Client: My target is a YlxR domain-containing protein from Nocardioidaceae: MTTPVRMCAGCRGRADKPTLVRLVWDGGSAVTIDEQQLLPGRGVYVHPACVERALKTRALARGLRRQLDAAAVRNVLASLSVG

My starting minibinder is: SVEDDVAILLLMLYAAVIWAKRHVKGLARDLKGFYRRIRRAFKRGDTRRIKRYIRRIIRTVKRYLRRSKSKTDRKFYRAEIRALKRFLRELEQQ

Backbone model:
Amino acid sequence: MTTPVRMCAGCRGRADKPTLVRLVWDGGSAVTIDEQQLLPGRGVYVHPACVERALKTRALARGLRRQLDAAAVRNVLASLSVG
Amino acid sequence: SVEDDVAILLLMLYAAVIWAKRHVKGLARDLKGFYRRIRRAFKRGDTRRIKRYIRRIIRTVKRYLRRSKSKTDRKFYRAEIRALKRFLRELEQQ
């Protein structure tokens, strides 16, 4: 049994995939949190506590190949449903 | 800005809920409640209430940390507490 390993976009540390959260570009105007880590498309992995660092260092934008700023983050939040 | 800081905080909290659903379901429920409350306070511009909720999240996560024997979970709790304290400091300086 092997647990996949990914690099966190924020701290650059390697971590088991279940300990990271995947963010995915939906092909349109939004970034979606891929809760089950099954959505197709380009994604980046991040520890929850590393989200700020990844955004401020532009590592999220680089990994997603998209421009992301605070306004883009606010737009993502508007599309999320906590449920 | 305050708007930017809170937006980033909310994204971090949403990610923390997703993490908790996989590892500690009780925490996931607690964090979802705080996420919703902070989002509502943010829409009203109520920074004082946002700071109060951050302090409550810190206390809540500290409780989970004290009770946990999981190396992975303890690492998560400590990291979240540090991040939450940083957000609180930034908001208190504004």

What does the site look like?

Consultant: Binder helix 1 lies along a nonpolar patch that includes target Val21, Ile33, Pro48, Val51 and Leu77, bordered by Glu35, Glu52 and Arg74. Helices 2 and 4 add further contacts. All structures and binding outcomes here are computed, not measured. Each round is compared with the parent, the best design so far.

Client: Do isoleucine 8 to glutamate, tyrosine 14 to phenylalanine and glutamate 80 to phenylalanine together enhance affinity?

Consultant: No, predicted affinity is greatly diminished, and no reliable binding arrangement emerges. Binder Ile8 lay against target Glu52 and Leu55, where glutamate might be repelled, but the three effects cannot be separated.

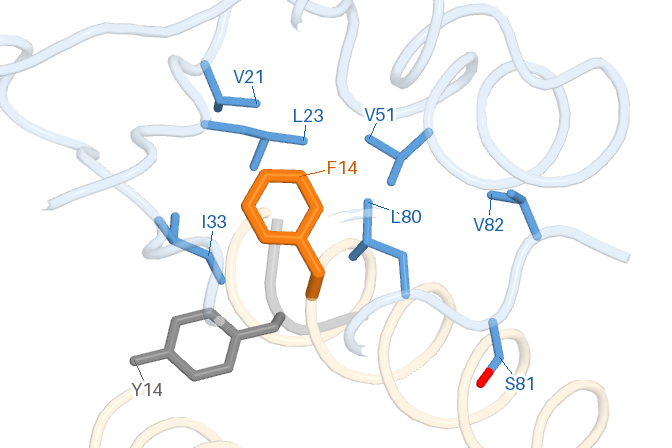
Tyrosine 14 to phenylalanine, old side chain gray and new orange, with target residues including Ile33, Leu80 and Ser81 in blue. Dashes in these pictures mark polar contacts in a single prediction; some don't hold up in repeat predictions, and the text doesn't count them.

Client: Would glutamate 90 to glutamine be an upgrade?

Consultant: No, more of a wash in the prediction. This helix 4 position gains a hydrogen bond to target Glu52, without evident benefit.

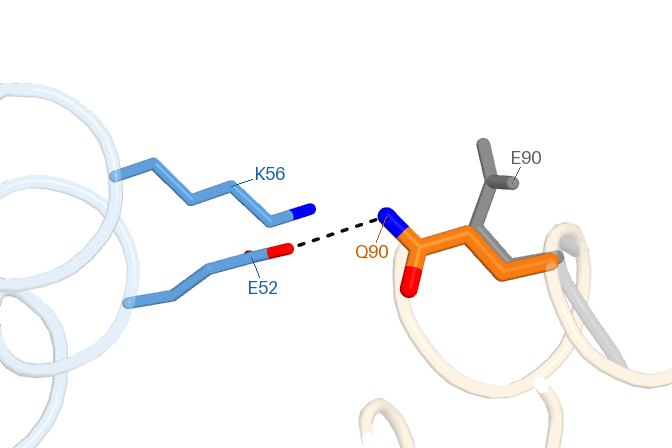
Glutamate 90 to glutamine, with target Glu52 and Lys56.

Client: Does leucine 11 to lysine leave binding better or worse?

Consultant: Far worse, as modelled, with no dependable placement of the binder. Its Leu11 nestled against target Val51, Val73 and Leu77, where burying a charge is probably costly.

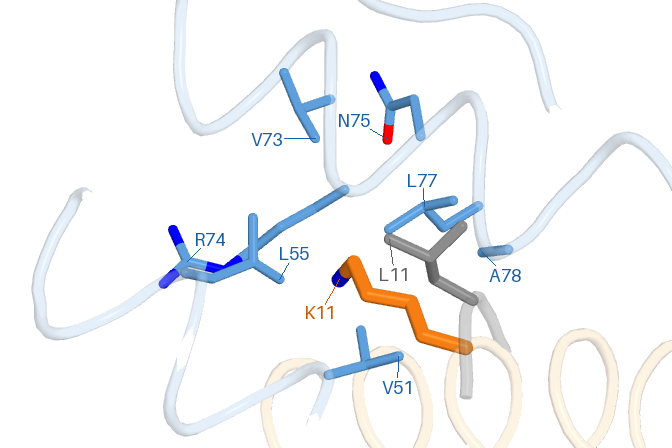
Leucine 11 to lysine, with target Val51, Val73 and Leu77.

Client: What is your verdict on leucine 10 to proline?

Consultant: Unfavourable; predicted binding goes down. Proline still meets target Leu77 but probably strains helix 1. Binder Arg86 also loses its salt bridge to target Glu52.

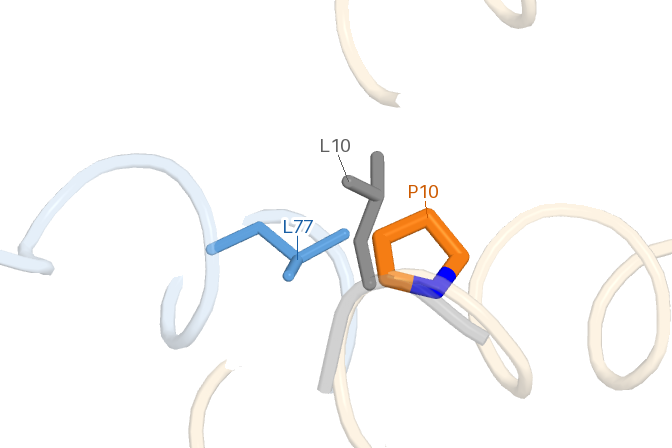
Leucine 10 to proline, with target Leu77.

Client: Does tyrosine 35 to phenylalanine lose affinity?

Consultant: No, computed affinity is preserved. Either ring reaches target Val82 from helix 2, so the hydroxyl seems dispensable. The parent stays unchanged, as after any tie.

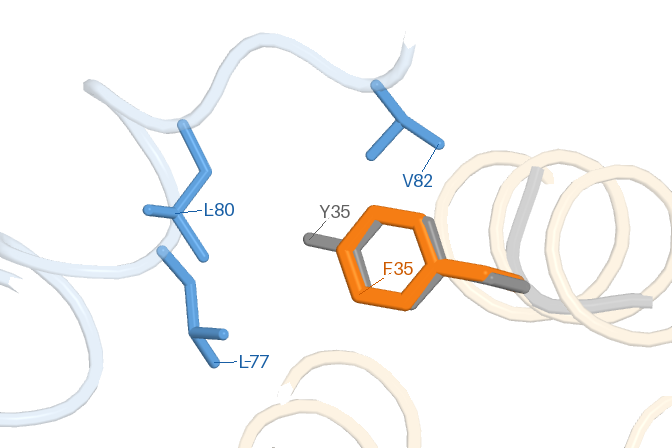
Tyrosine 35 to phenylalanine, with target Leu77, Leu80 and Val82.

Client: What is the impact of tyrosine 14 to tryptophan, arginine 22 to glutamine and glutamate 80 to phenylalanine?

Consultant: Strongly negative, the prediction suggests. All three positions lose hydrogen bonds to the target backbone: 14 to Ser81, 22 to Pro18 and Leu20, and 80 to Ala49. Any of these replacements could contribute.

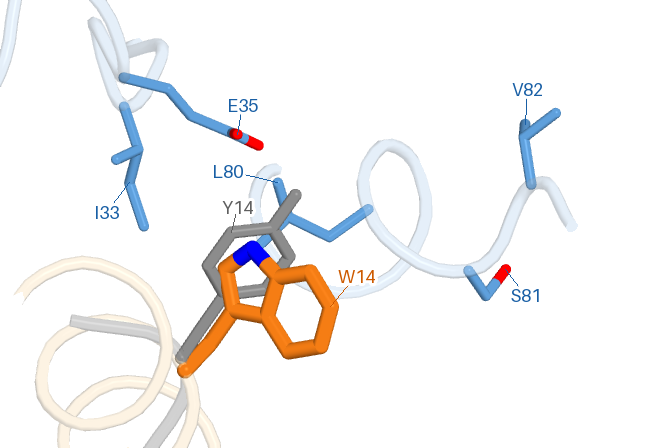
Tyrosine 14 to tryptophan, with target Ile33, Leu80 and Ser81.

Client: Does alanine 15 to leucine enhance affinity?

Consultant: Yes, predicted affinity is enhanced. In helix 1, alanine touched target Val21 and Pro48; leucine also reaches Ile33 and Val51, apparently filling spare nonpolar space. Leu15 joins the parent.

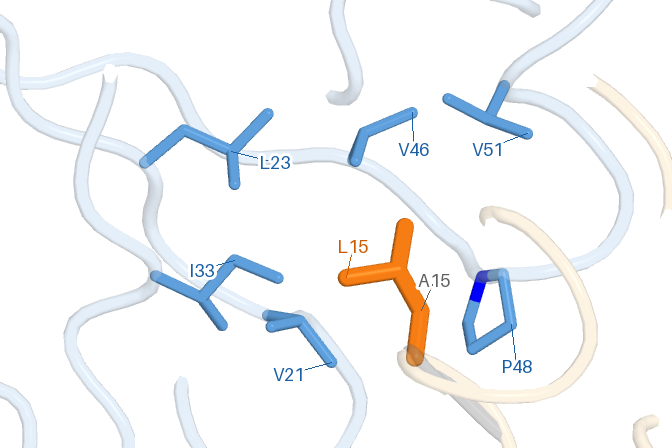
Alanine 15 to leucine, with target Val21, Ile33, Pro48 and Val51.

Client: Suppose we combine tyrosine 14 to leucine, leucine 15 to phenylalanine and isoleucine 18 to tyrosine. An upgrade?

Consultant: No, a large predicted downgrade. Binder Leu14 keeps the tyrosine's partners, Phe15 additionally reaches target Leu23 and Val46, and Tyr18 trades target Val21 for a hydrogen bond to Ser81's backbone. These contacts do not explain the drop, though crowding is possible.

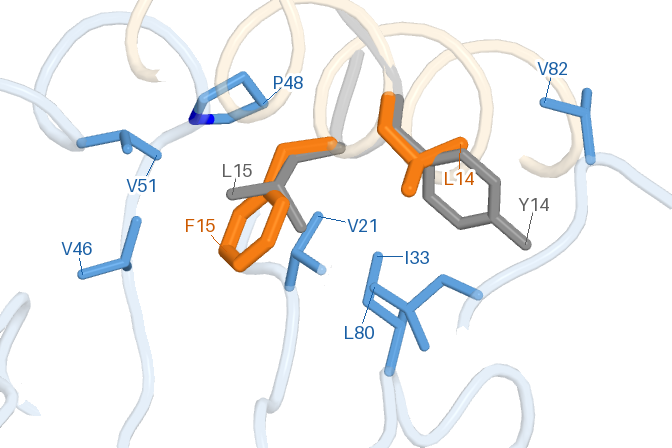
Leucine 15 to phenylalanine and tyrosine 14 to leucine, with target Val21, Ile33, Val46 and Leu80.

Client: Is binding better or worse with leucine 11 to phenylalanine, arginine 22 to tyrosine and arginine 39 to leucine?

Consultant: Neither; modelled binding looks about equal. Binder Phe11 keeps leucine's nonpolar partners. Both arginines' bonds to the target backbone vanish, but Tyr22 hydrogen-bonds to target Glu35, perhaps compensating.

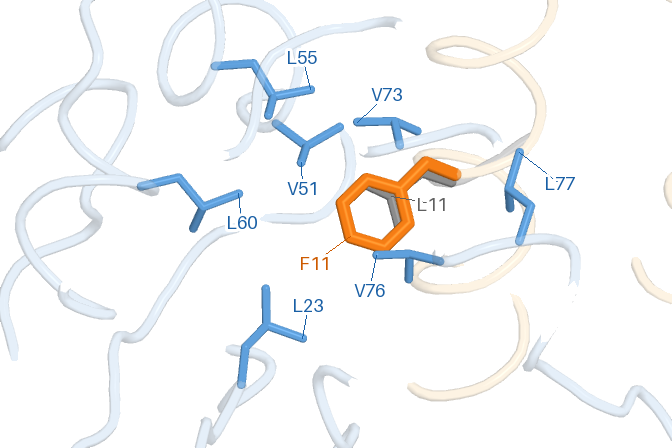
Leucine 11 to phenylalanine, with target Val51, Val73 and Leu77.

Client: Your verdict on alanine 16 to valine?

Consultant: Unfavourable; computed binding falls. Valine presses on target Pro48, which alanine only grazed, while binder Ile18 loses target Ile33. The branched side chain may nudge helix 1 out of position.

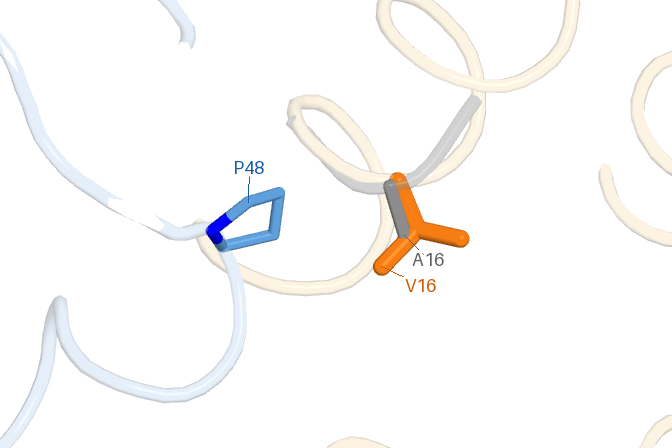
Alanine 16 to valine, with target Pro48.

Client: Is affinity lost with aspartate 4 to glutamate, alanine 7 to glutamate and arginine 39 to alanine?

Consultant: No, it is predicted to hold. The salt bridge to target Arg74 moves from binder position 4 to 7. Position 39 again loses its backbone bonds to target Leu77 and Leu80, suggesting they are expendable.

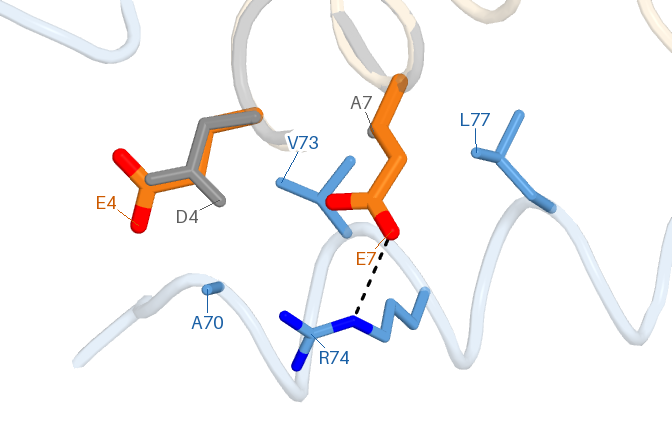
Alanine 7 to glutamate and aspartate 4 to glutamate, with target Ala70, Arg74 and Leu77.

Client: How would you describe histidine 23 to phenylalanine with glutamate 90 to glutamine?

Consultant: Positive for predicted binding, and both enter the parent. Position 23 exchanges a hydrogen bond to target Pro18's backbone for packing against Pro18 and Thr19. Binder Gln90 replaces a like charge near target Glu52 with a hydrogen bond. It was neutral alone in an earlier parent, which hints at Phe23 without isolating it.

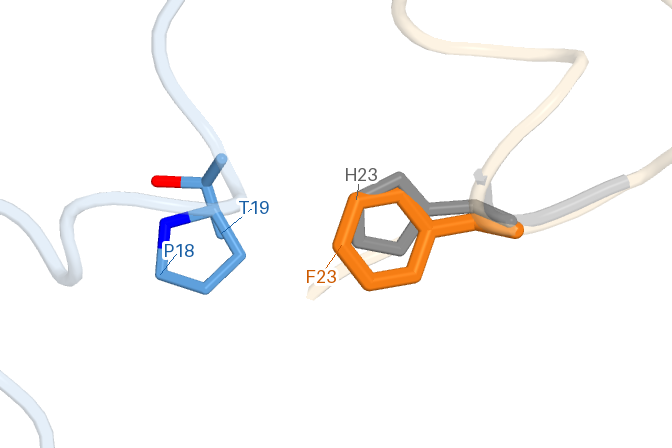
Histidine 23 to phenylalanine, with target Pro18 and Thr19.

Client: Do tryptophan 19 to alanine and glutamate 80 to leucine enhance affinity?

Consultant: No, expected affinity is diminished. Binder Trp19 rested on target Thr19, and binder Glu80 on target Ala49, each hydrogen-bonding to the backbone. Their replacements only brush the surface, so either loss could matter.

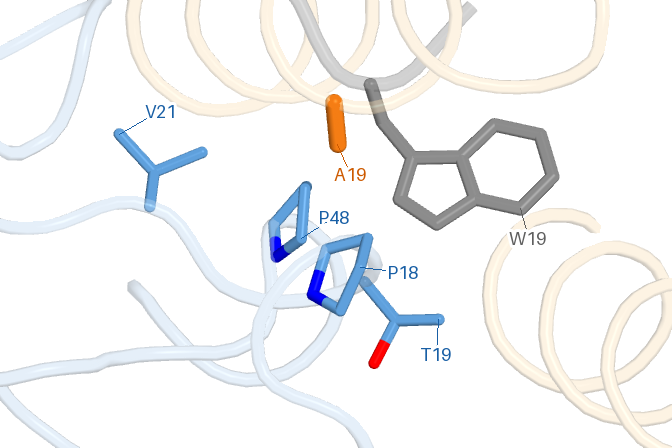
Tryptophan 19 to alanine, with target Pro18, Thr19, Val21 and Pro48.

Client: Would valine 17 to isoleucine be an upgrade?

Consultant: No, a predicted wash. Valine had no lasting target contact and isoleucine scarcely reaches target Val82, so this position seems peripheral.

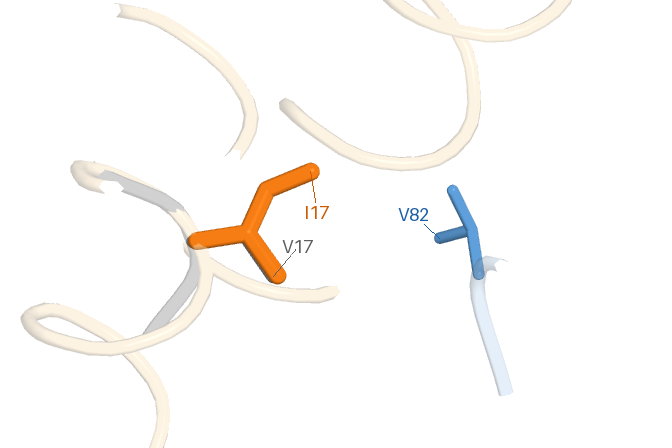
Valine 17 to isoleucine, with target Val82.

Client: Tell me whether methionine 12 to leucine with leucine 15 to arginine binds better or worse.

Consultant: Far worse by prediction, with no trustworthy complex. Binder Met12 covered target Ala49 and Val51, and Leu15 occupied the nonpolar patch. Arginine's charge there is the likelier cause, though both changed together.

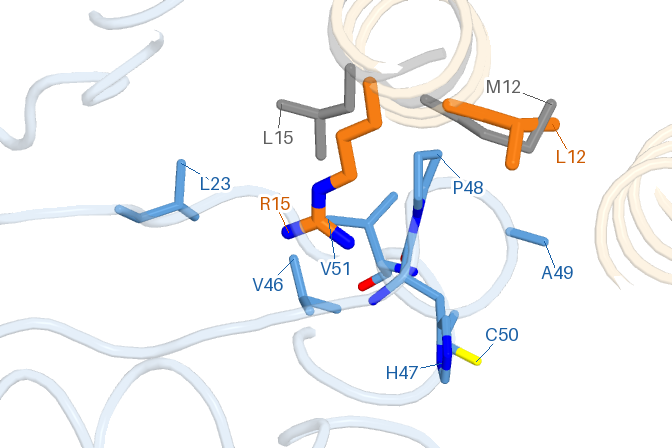
Leucine 15 to arginine and methionine 12 to leucine, laid onto the parent's pose, with target Pro48, Ala49 and Val51.

Client: What verdict does tyrosine 35 to phenylalanine get in this parent?

Consultant: Neutral; modelled binding is flat. Tyrosine skimmed target Leu77 and Leu80, while phenylalanine settles against Val82. Again, either ring seems to serve.

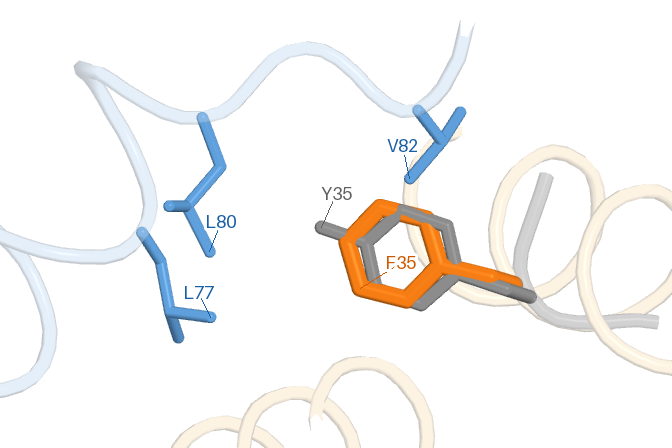
Tyrosine 35 to phenylalanine, with target Leu77, Leu80 and Val82.

Client: Do alanine 7 to leucine, glycine 33 to arginine and glutamate 80 to alanine cost affinity?

Consultant: No, predicted affinity rises, and all three join the parent. Binder Leu7 lies against target Arg74, plausibly along its hydrocarbon stem, although binder Asp4 loses its salt bridge there. Binder Arg33 makes no steady target contact, and Ala80 gives up the bond to target Ala49; both might instead stabilize their helices.

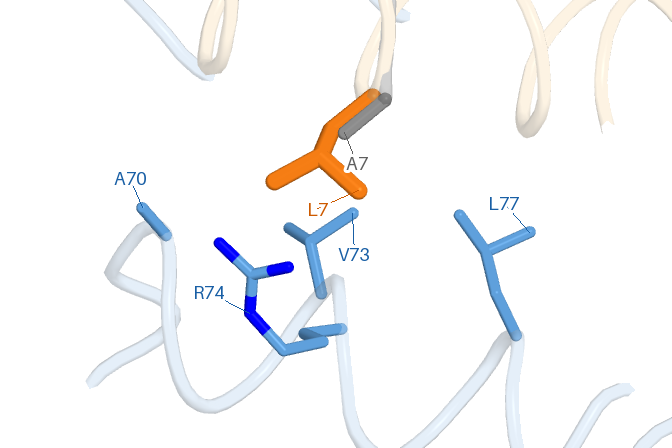
Alanine 7 to leucine, with target Val73, Arg74 and Leu77.

Client: What is the impact of leucine 7 to alanine with tyrosine 35 to phenylalanine?

Consultant: Negative, by the prediction. Binder Ala7 still touches target Arg74 and binder Asp4 regains its salt bridge, but binder Ile18 loses target Ile33. Phe35, again meeting target Val82, was neutral before, so losing leucine's bulk is the likelier cause.

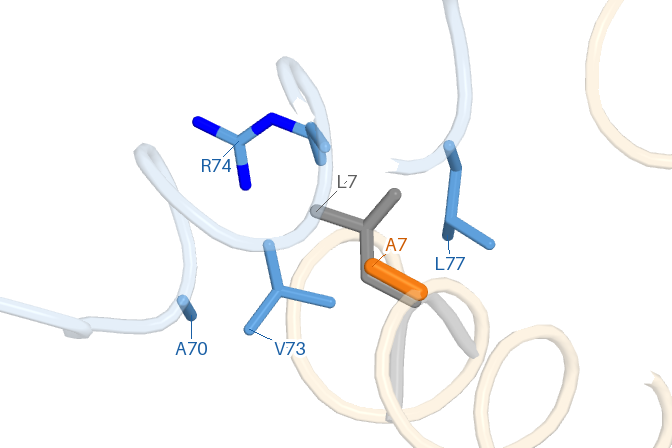
Leucine 7 to alanine, with target Val73, Arg74 and Leu77.

Client: Which design comes out best overall?

Consultant: The one carrying Leu7, Leu15, Phe23, Arg33, Ala80 and Gln90. It is predicted to bind far better than the start, with a confidently modelled interface: SVEDDVLILLLMLYLAVIWAKRFVKGLARDLKRFYRRIRRAFKRGDTRRIKRYIRRIIRTVKRYLRRSKSKTDRKFYRAAIRALKRFLRQLEQQ

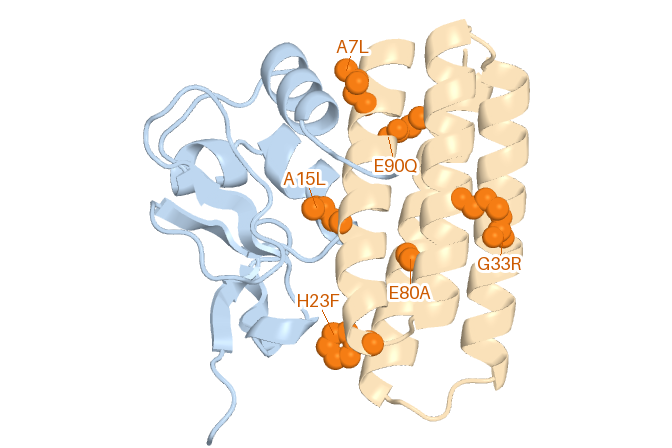
The final complex, target pale blue and binder pale orange, with side chains that differ from the start as orange spheres.

Client: So what does this target want from a binder?

Consultant: The predictions favor a nonpolar face on helix 1, built from Ile8, Leu10, Leu11, Met12, Tyr14, Leu15 and Ile18. Leucine at 15 is the clearest single gain, and position 11 appears to accept leucine or phenylalanine. Toward the helix ends, they lean to leucine at 7 against target Arg74, and aromatic rings at 19 and 23 near target Pro18 and Thr19.

Polar partners line the edge: binder Lys21 and Arg22 meet target Glu35, and binder Arg86 and Gln90 meet target Glu52. Binder positions 17, 35 and 39 look tolerant.

The predictions argue against lysine at 11, proline at 10 and valine at 16. From combined replacements only, they also warn against charge at 8 or 15, stripping the ring from 19, and enlarging 15 and 18 together.